The target is a DUF952 domain-containing protein. The site is made largely of loops and short helical stretches, where small residues and exposed backbone lie among tyrosines, aspartates and arginines.

Target sequence: MLIFKIFRRSEWDDFRRAGATAGAPVDLADGYIHFSTAAQVAETAAKHFTAESDLVLVAIDPDRAGPDLKWEPSRGEQLFPHLYRRLTLDDVVWDKSLPLGATGHIFPEGLW

The binder is an antibody Fv, and the variants below descend from this starting design: VH: QVQLVQSGAEVKKPGASVKVSCKASGYTFTHHQINWVRQAPGQGLEWMGEIDIYRGSTYYDEKFQGRVTMTRDTSISTAYMELSRLRSDDTAVYYCARASDHSILHFAYWGQGTTVTVSS VL: DIQMTQSPSFLSASVGDRVTITCRASQSIFYALAWYQQKPEKAPKRLIYKASTLSSGVPSRFSGSGSGTEFTLTISSLQPEDFATYYCQQYVSVTWTFGQGTKLEIK

Predicted complex (target, then binder):
Amino acid sequence: MLIFKIFRRSEWDDFRRAGATAGAPVDLADGYIHFSTAAQVAETAAKHFTAESDLVLVAIDPDRAGPDLKWEPSRGEQLFPHLYRRLTLDDVVWDKSLPLGATGHIFPEGLW
Amino acid sequence: QVQLVQSGAEVKKPGASVKVSCKASGYTFTHHQINWVRQAPGQGLEWMGEIDIYRGSTYYDEKFQGRVTMTRDTSISTAYMELSRLRSDDTAVYYCARASDHSILHFAYWGQGTTVTVSS
Amino acid sequence: DIQMTQSPSFLSASVGDRVTITCRASQSIFYALAWYQQKPEKAPKRLIYKASTLSSGVPSRFSGSGSGTEFTLTISSLQPEDFATYYCQQYVSVTWTFGQGTKLEIK
Repeated sequence: MLIFKIFRRSEWDDFRRAGATAGAPVDLADGYIHFSTAAQVAETAAKHFTAESDLVLVAIDPDRAGPDLKWEPSRGEQLFPHLYRRLTLDDVVWDKSLPLGATGHIFPEGLW
Repeated sequence: QVQLVQSGAEVKKPGASVKVSCKASGYTFTHHQINWVRQAPGQGLEWMGEIDIYRGSTYYDEKFQGRVTMTRDTSISTAYMELSRLRSDDTAVYYCARASDHSILHFAYWGQGTTVTVSS
Repeated sequence: DIQMTQSPSFLSASVGDRVTITCRASQSIFYALAWYQQKPEKAPKRLIYKASTLSSGVPSRFSGSGSGTEFTLTISSLQPEDFATYYCQQYVSVTWTFGQGTKLEIK
């Protein structure tokens, strides 16, 4: 099961150029990189990327992330994956555009 | 209690190399990164790079690319920073540093520093 | 690279004074800024992170503010133990940079 990060295009482009990133602005504020599960990512997009276009959905394999990936309560009782290190291009399983449709973002099939 | 204990002072000639050690205790060494920061006499702090202890991957400031090598030995909980082709302006105190448990981005724990003097 | 410029480079003040130190980034770093205090012959000590969050054990007379490119460290009532050099640090890019420092001297 993969975990997902939503980047704005400029954030993704900077990551690709540098080969690594310490995260998007929210991650920099919190001091670790926020990820979402397949079950969480649609709500993440709806809450934090409302009506934003030109997004990139990035997948990583939590089983290969090592001990710096921690599952922590972020809101209420639900656990969210947090990465306590830089994300590198070697971590990325795939990246895909996350387009904005009429009722919200359109996710790739088979995230589950 | 987190501690970072560094090797002792070094005097080197120009063109030589120096390898500074940083022994960690009080936490799981492989679960945190080690950063290296130096400070020339009367000058400010200069970040040199970071090593991810678990993965062994490194990120160096452009100024030190090609001259710095950061390594670790997880069996003795020790990180190393080696600087080659030393010049007189490499004379500085070299620190290892670790972020807090709540962030990877700024340094809560510092070693005591290692003075490296480069002179002919 | 993101350049960090502190002002002033030197500051002379008396015990009890309010002191303000400024750090300016060459491009936006959002809130990704930390402040450090360094006393002679000692390693730096982190005072503030995320521009305004005090580190554990740091006295409440220290405060930070700012976002984007302009940041301040304020000491509301200067104490004798605050005589030190202060550095800001950005952590937005994969390479981190410090300001050149502000040396705070007691009059």

Numbering is sequential along each chain, rather than by an antibody scheme. The structures were all modeled, so every effect on binding is a prediction, not a measurement.

## Trial 1: heavy-chain 59 and 102

Heavy-chain Tyr59→Arg with His102→Thr ranked far worse than the parent sequence, meaning the best design so far. Tyr59 had rested against target Ala20 and Arg86, while His102 only grazed the target. The variant could not be placed reliably, so there were no new contacts to read. An arginine facing target Arg86 might be repelled, but the two changes were not separated.

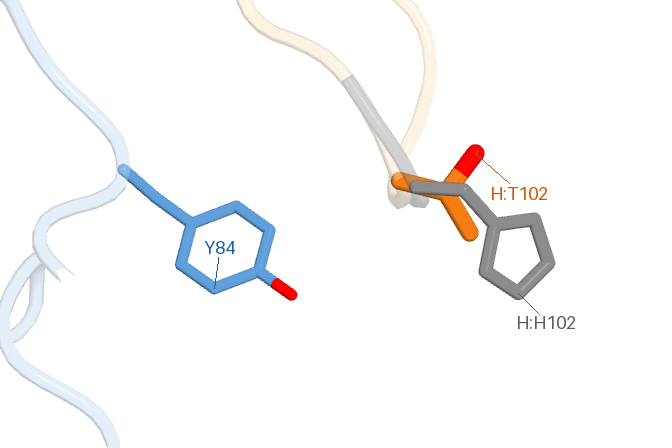
Heavy-chain His102→Thr near target Tyr84, with the old side chain gray, the new one orange and the target blue. Throughout, dashed lines are the polar contacts of just the one model drawn; the text goes by what most predictions agree on, which may be fewer bonds.

## Trial 2: heavy-chain 55, light-chain 94

Heavy-chain Arg55→Lys with light-chain Val94→Tyr came out behind in the prediction. Arg55 had formed a salt bridge with target Asp91 and lain against target Arg85 despite their shared charge. Val94 had touched target Ala18 and hydrogen-bonded through its backbone to target Arg86. Lysine keeps the charge but lacks arginine's flat guanidinium group, which may have mattered, although no dependable model of the complex emerged.

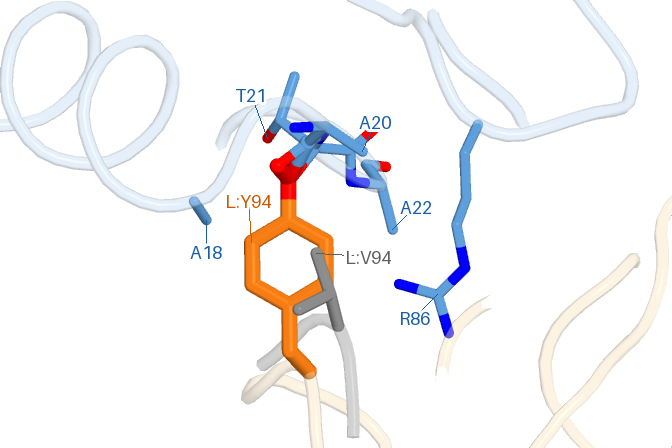
Light-chain Val94→Tyr with target Ala18, Ala20, Thr21, Ala22 and Arg86.

## Trial 3: heavy-chain 55, light-chain 94

Pairing heavy-chain Arg55→Tyr with light-chain Val94→Gln was computed to be unfavorable. Tyrosine cannot make the salt bridge to target Asp91, and glutamine puts a polar group where valine had met target Ala18. The binding geometry was again uncertain, and either change could have been responsible.

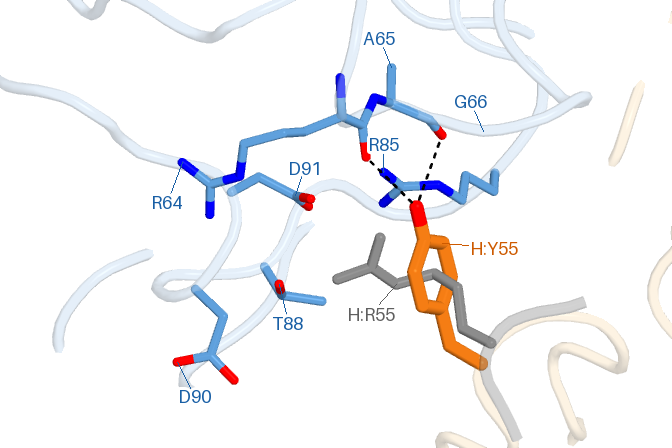
Heavy-chain Arg55→Tyr among target residues including Arg64, Arg85 and Asp91.

## Trial 4: light-chain 30 and 94

Light-chain Phe30→Leu with Val94→Tyr ranked about level with the parent sequence, which was kept. Leucine covered target Pro25 as phenylalanine had. Tyr94 gave up the contact with target Ala18 and the backbone hydrogen bond to target Arg86. Elsewhere, light-chain Tyr91 gained target Ala29 and heavy-chain Tyr54 lost target Gly66. Since Tyr94 was tolerated here, heavy-chain Lys55 looked the likelier cause of the setback in trial 2.

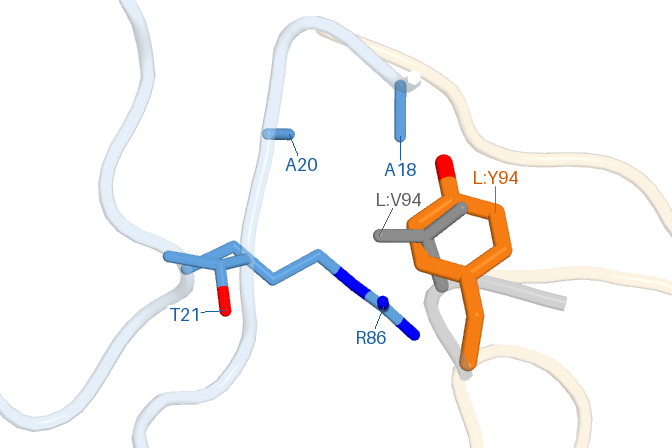
Light-chain Val94→Tyr beside target Ala18, Ala20, Thr21 and Arg86.

## Trial 5: heavy-chain 50 and 52

With heavy-chain Glu50→Asp and Asp52→Gly, the design was expected to be a much weaker binder. Glu50 had lain along target Arg86 in a salt bridge, whereas Asp52 sat near the like charge of target Asp68. No trustworthy pose was obtained. The shorter aspartate may have failed to reach the arginine, or glycine may have loosened CDR-H2.

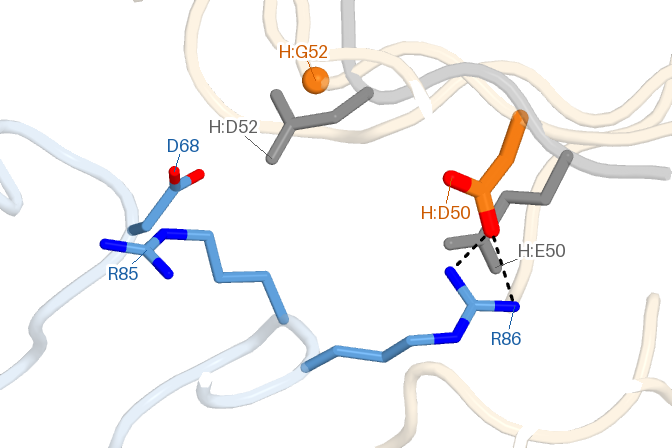
Heavy-chain Glu50→Asp and Asp52→Gly with target Asp68, Arg85 and Arg86.

## Trial 6: heavy-chain 104

Heavy-chain Ile104→Phe, made alone, ranked far better and became the parent sequence. Isoleucine, in CDR-H3, had contacted target Tyr84 and Arg85 and made a backbone-to-backbone hydrogen bond with target Gly31. Phenylalanine kept all of this and also pressed against target Ala22, Gly31, Tyr32, Ile33 and Arg86. The larger, flat ring apparently filled a space between target loops that isoleucine had left partly empty.

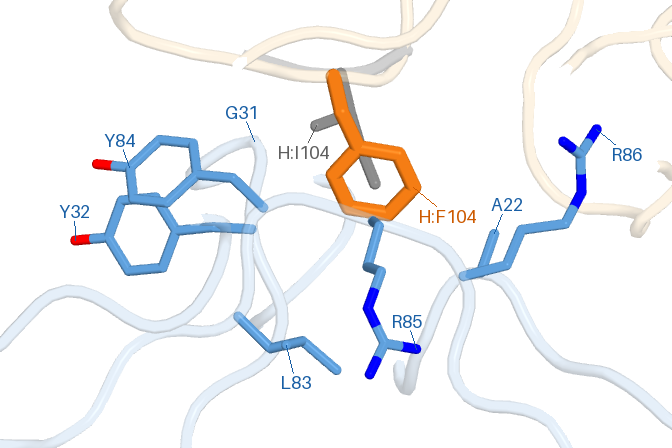
Heavy-chain Ile104→Phe among target Ala22, Gly31, Tyr32 and Leu83 through Arg86.

## Trial 7: light-chain 91 and 94

Light-chain Tyr91→Leu with Val94→Ile left the prediction essentially unchanged and was not carried forward. Both residues at 91 only skimmed target Leu28. In the new parent sequence Val94 lay against target Ala20 and Thr21; isoleucine kept Ala20 and the backbone bond to target Arg86. Light-chain Lys50 gained target Asp30, while the heavy chain lost some packing on target Arg86 and a salt bridge to target Arg85, with no evident net cost.

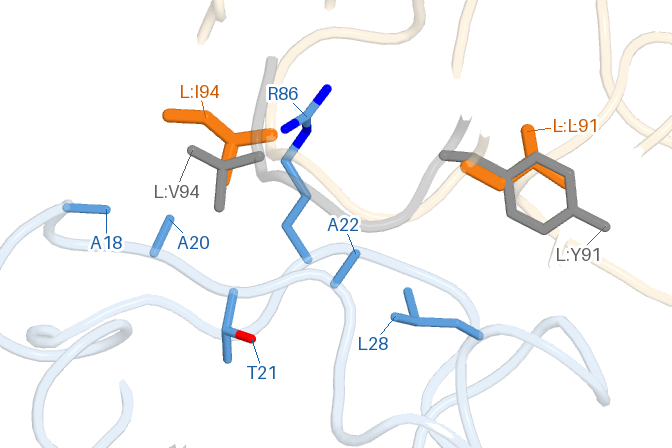
Light-chain Val94→Ile and Tyr91→Leu with target residues including Ala20, Thr21, Leu28 and Arg86.

## Trial 8: heavy-chain 52, light-chain 30

The variant carrying heavy-chain Asp52→Ser and light-chain Phe30→Tyr was predicted to bind more tightly, and both changes were kept. Asp52 had made a salt bridge with target Arg85, but at the price of sitting close to target Asp68. Serine gave up that bridge and hydrogen-bonded to Asp68 instead. Tyr30 stayed on target Pro25. Exchanging a repulsion for a hydrogen bond is the more plausible explanation, though neither change was tested alone.

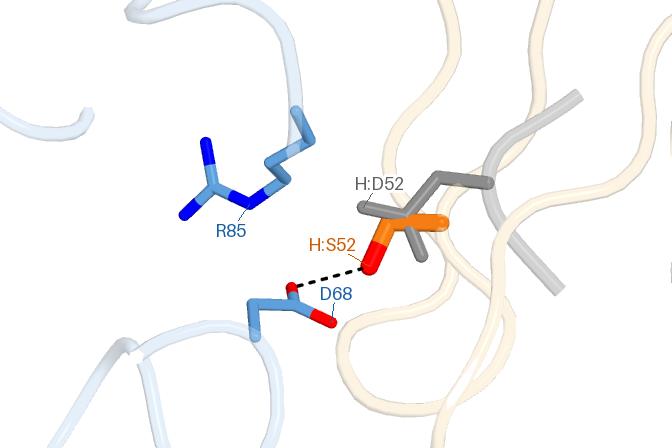
Heavy-chain Asp52→Ser with target Asp68 and Arg85.

## Trial 9: light-chain 91 and 94

Light-chain Tyr91→Gln with Val94→Phe came out far behind in the prediction. Position 91 still only brushed target Leu28. Phe94 retained target Ala20 and the backbone bond to target Arg86, and now leaned on that arginine, which lost its contact with heavy-chain Trp47. The ring may have crowded Arg86, or glutamine may have unsettled CDR-L3. However, the Trp47 contact also disappeared in trial 7 without penalty, so the contacts did not explain so large a drop.

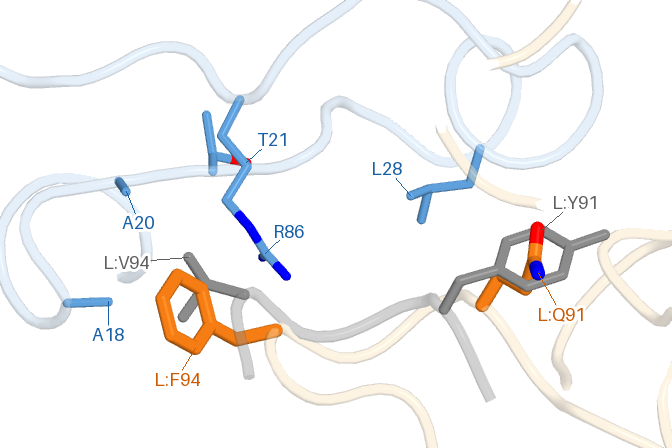
Light-chain Val94→Phe and Tyr91→Gln near target Ala18, Ala20, Thr21, Leu28 and Arg86.

## Trial 10: light-chain 30

Light-chain Tyr30→Lys was computed to be roughly neutral, and tyrosine stayed. Lysine lay against target Pro25 as the ring had, presumably through its methylene groups. Phenylalanine, leucine, tyrosine and lysine all made this contact, suggesting that some nonpolar surface was enough.

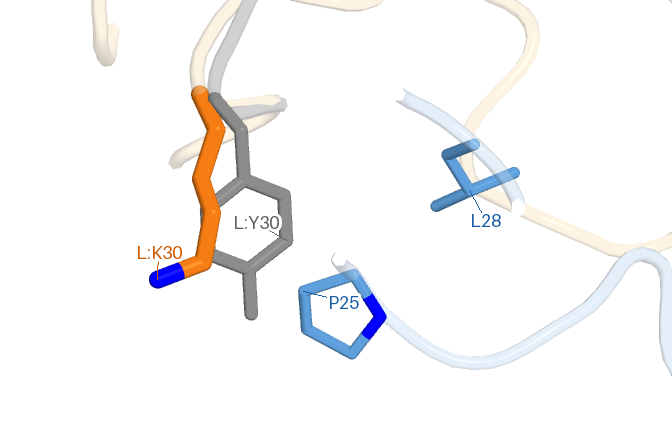
Light-chain Tyr30→Lys beside target Pro25 and Leu28.

## Trial 11: light-chain 31 and 92

Light-chain Tyr31→Glu with Val92→Ala came out ahead in the prediction, and both entered the parent sequence. Neither residue at 31 held a consistent contact with the target, and alanine only grazed target Leu28 where valine had sat against it. The contacts did not account for the gain; an effect on loop shape or overall charge is possible.

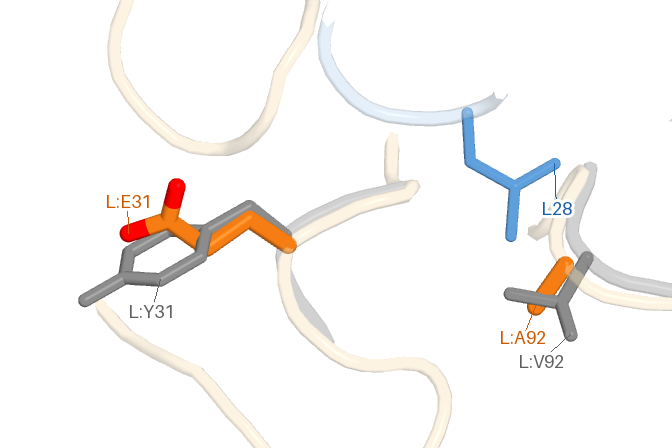
Light-chain Val92→Ala and Tyr31→Glu with target Leu28.

## Trial 12: heavy-chain 101 and 104

Heavy-chain Asp101→Ser with Phe104→Met gave a design predicted to bind more weakly. Position 101 bonded to target Lys70 through its backbone, and serine preserved that. Methionine reached much of the same pocket as phenylalanine but no longer packed against target Gly31 or Arg86. Hydrogen bonds from heavy-chain Ser103 and Glu50 to the backbones of those two residues also disappeared. This pointed to the loss of the ring, without excluding a contribution from Ser101.

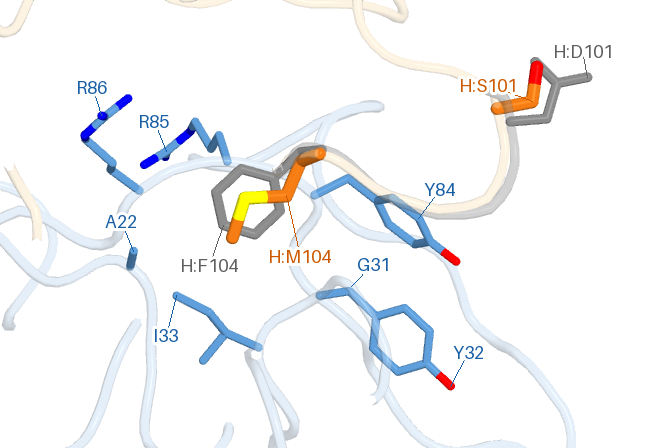
Heavy-chain Phe104→Met and Asp101→Ser with target Ala22, Gly31 through Ile33 and Tyr84 through Arg86.

## Trial 13: heavy-chain 54 and 102

Heavy-chain Tyr54→Phe with His102→Phe ranked about the same, so the parent sequence stood. Phe54 covered target Ala65, Gly66 and Pro67 just as tyrosine had, suggesting that the hydroxyl added little. Position 102 remained at the fringe of target Asp30, Gly31, Tyr32 and Tyr84.

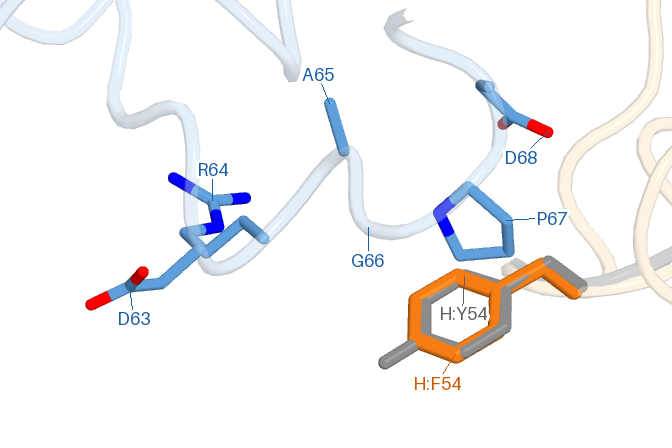
Heavy-chain Tyr54→Phe alongside target Asp63 through Asp68.

## Trial 14: heavy-chain 54

On its own, heavy-chain Tyr54→Ile ranked worse. Isoleucine held target Pro67 but lost Ala65 and Gly66. Heavy-chain Glu50 and Tyr59 also lost hydrogen bonds to the target backbone at Arg86 and Ala18, respectively. A short, branched side chain probably could not span this stretch of small residues as a flat ring did.

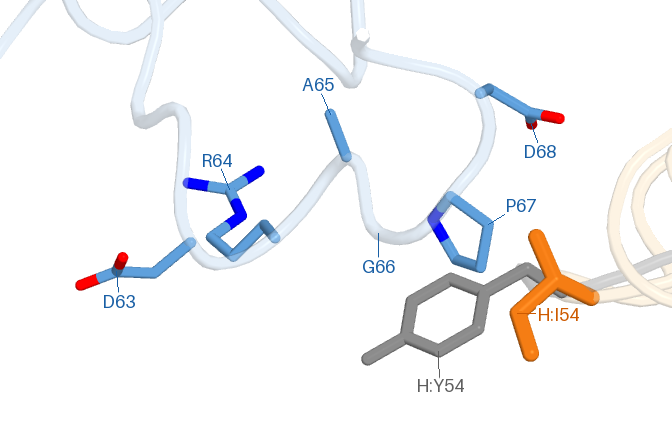
Heavy-chain Tyr54→Ile next to target Asp63 through Asp68.

## Trial 15: heavy-chain 54, light-chain 94

Combining heavy-chain Tyr54→Leu with light-chain Val94→Tyr was computed to be strongly unfavorable. Leucine, like isoleucine, kept only target Pro67. Tyr94 added target Ala22 but lost its backbone bond to target Arg86, and hydrogen bonds from heavy-chain Gln33 to target Asp68 and from heavy-chain Glu50 to the Arg86 backbone went too. The missing ring at 54 probably contributed. Tyr94 had been tolerated in trial 4, so any cost from it may have depended on the surrounding sequence.

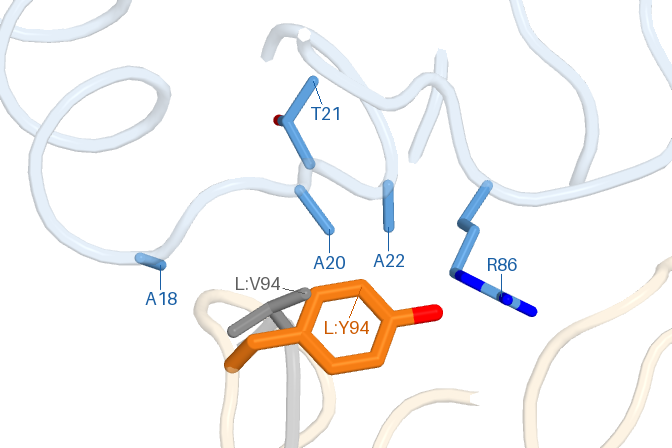
Light-chain Val94→Tyr among target Ala18, Ala20, Thr21, Ala22 and Arg86.

## The resulting design

The best design was the one from trial 11, which ranked far better than the start and had a confidently modeled interface. It carried heavy-chain Asp52→Ser and Ile104→Phe, with light-chain Phe30→Tyr, Tyr31→Glu and Val92→Ala.

Final sequence: VH: QVQLVQSGAEVKKPGASVKVSCKASGYTFTHHQINWVRQAPGQGLEWMGEISIYRGSTYYDEKFQGRVTMTRDTSISTAYMELSRLRSDDTAVYYCARASDHSFLHFAYWGQGTTVTVSS VL: DIQMTQSPSFLSASVGDRVTITCRASQSIYEALAWYQQKPEKAPKRLIYKASTLSSGVPSRFSGSGSGTEFTLTISSLQPEDFATYYCQQYASVTWTFGQGTKLEIK

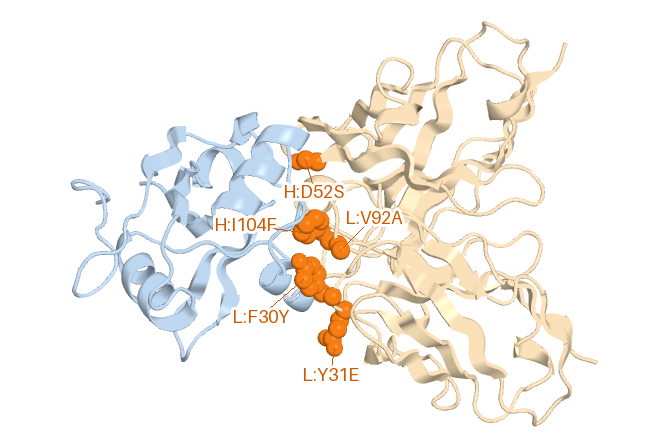
The whole final complex, with the target pale blue, the binder pale orange and side chains that differ from the start as orange spheres.

## What this target wants

The predictions favor aromatic rings at two heavy-chain positions: phenylalanine at 104, between the target loops bearing Gly31 and Tyr84, and tyrosine or phenylalanine at 54, across target Ala65 to Pro67. Single changes support both. On the evidence of paired changes, they also favor a small, neutral hydrogen-bonding residue at heavy-chain 52, facing target Asp68, and arginine at heavy-chain 55, facing target Asp91.

Target Arg86 was enclosed by heavy-chain Trp47, Glu50 and Tyr59 and light-chain Val94 and Trp96, an arrangement the predictions favor keeping. Light-chain 30 accepted varied side chains, and light-chain Glu31 and Ala92 were favored as a pair for no clear structural reason.

The predictions argue against branched aliphatic residues at heavy-chain 54 and, less certainly, against methionine at 104, a shorter acid at 50 or a positive charge at 59 on that chain. At light-chain 94, valine or isoleucine looks safest, since no variant with an aromatic residue or glutamine there came out ahead.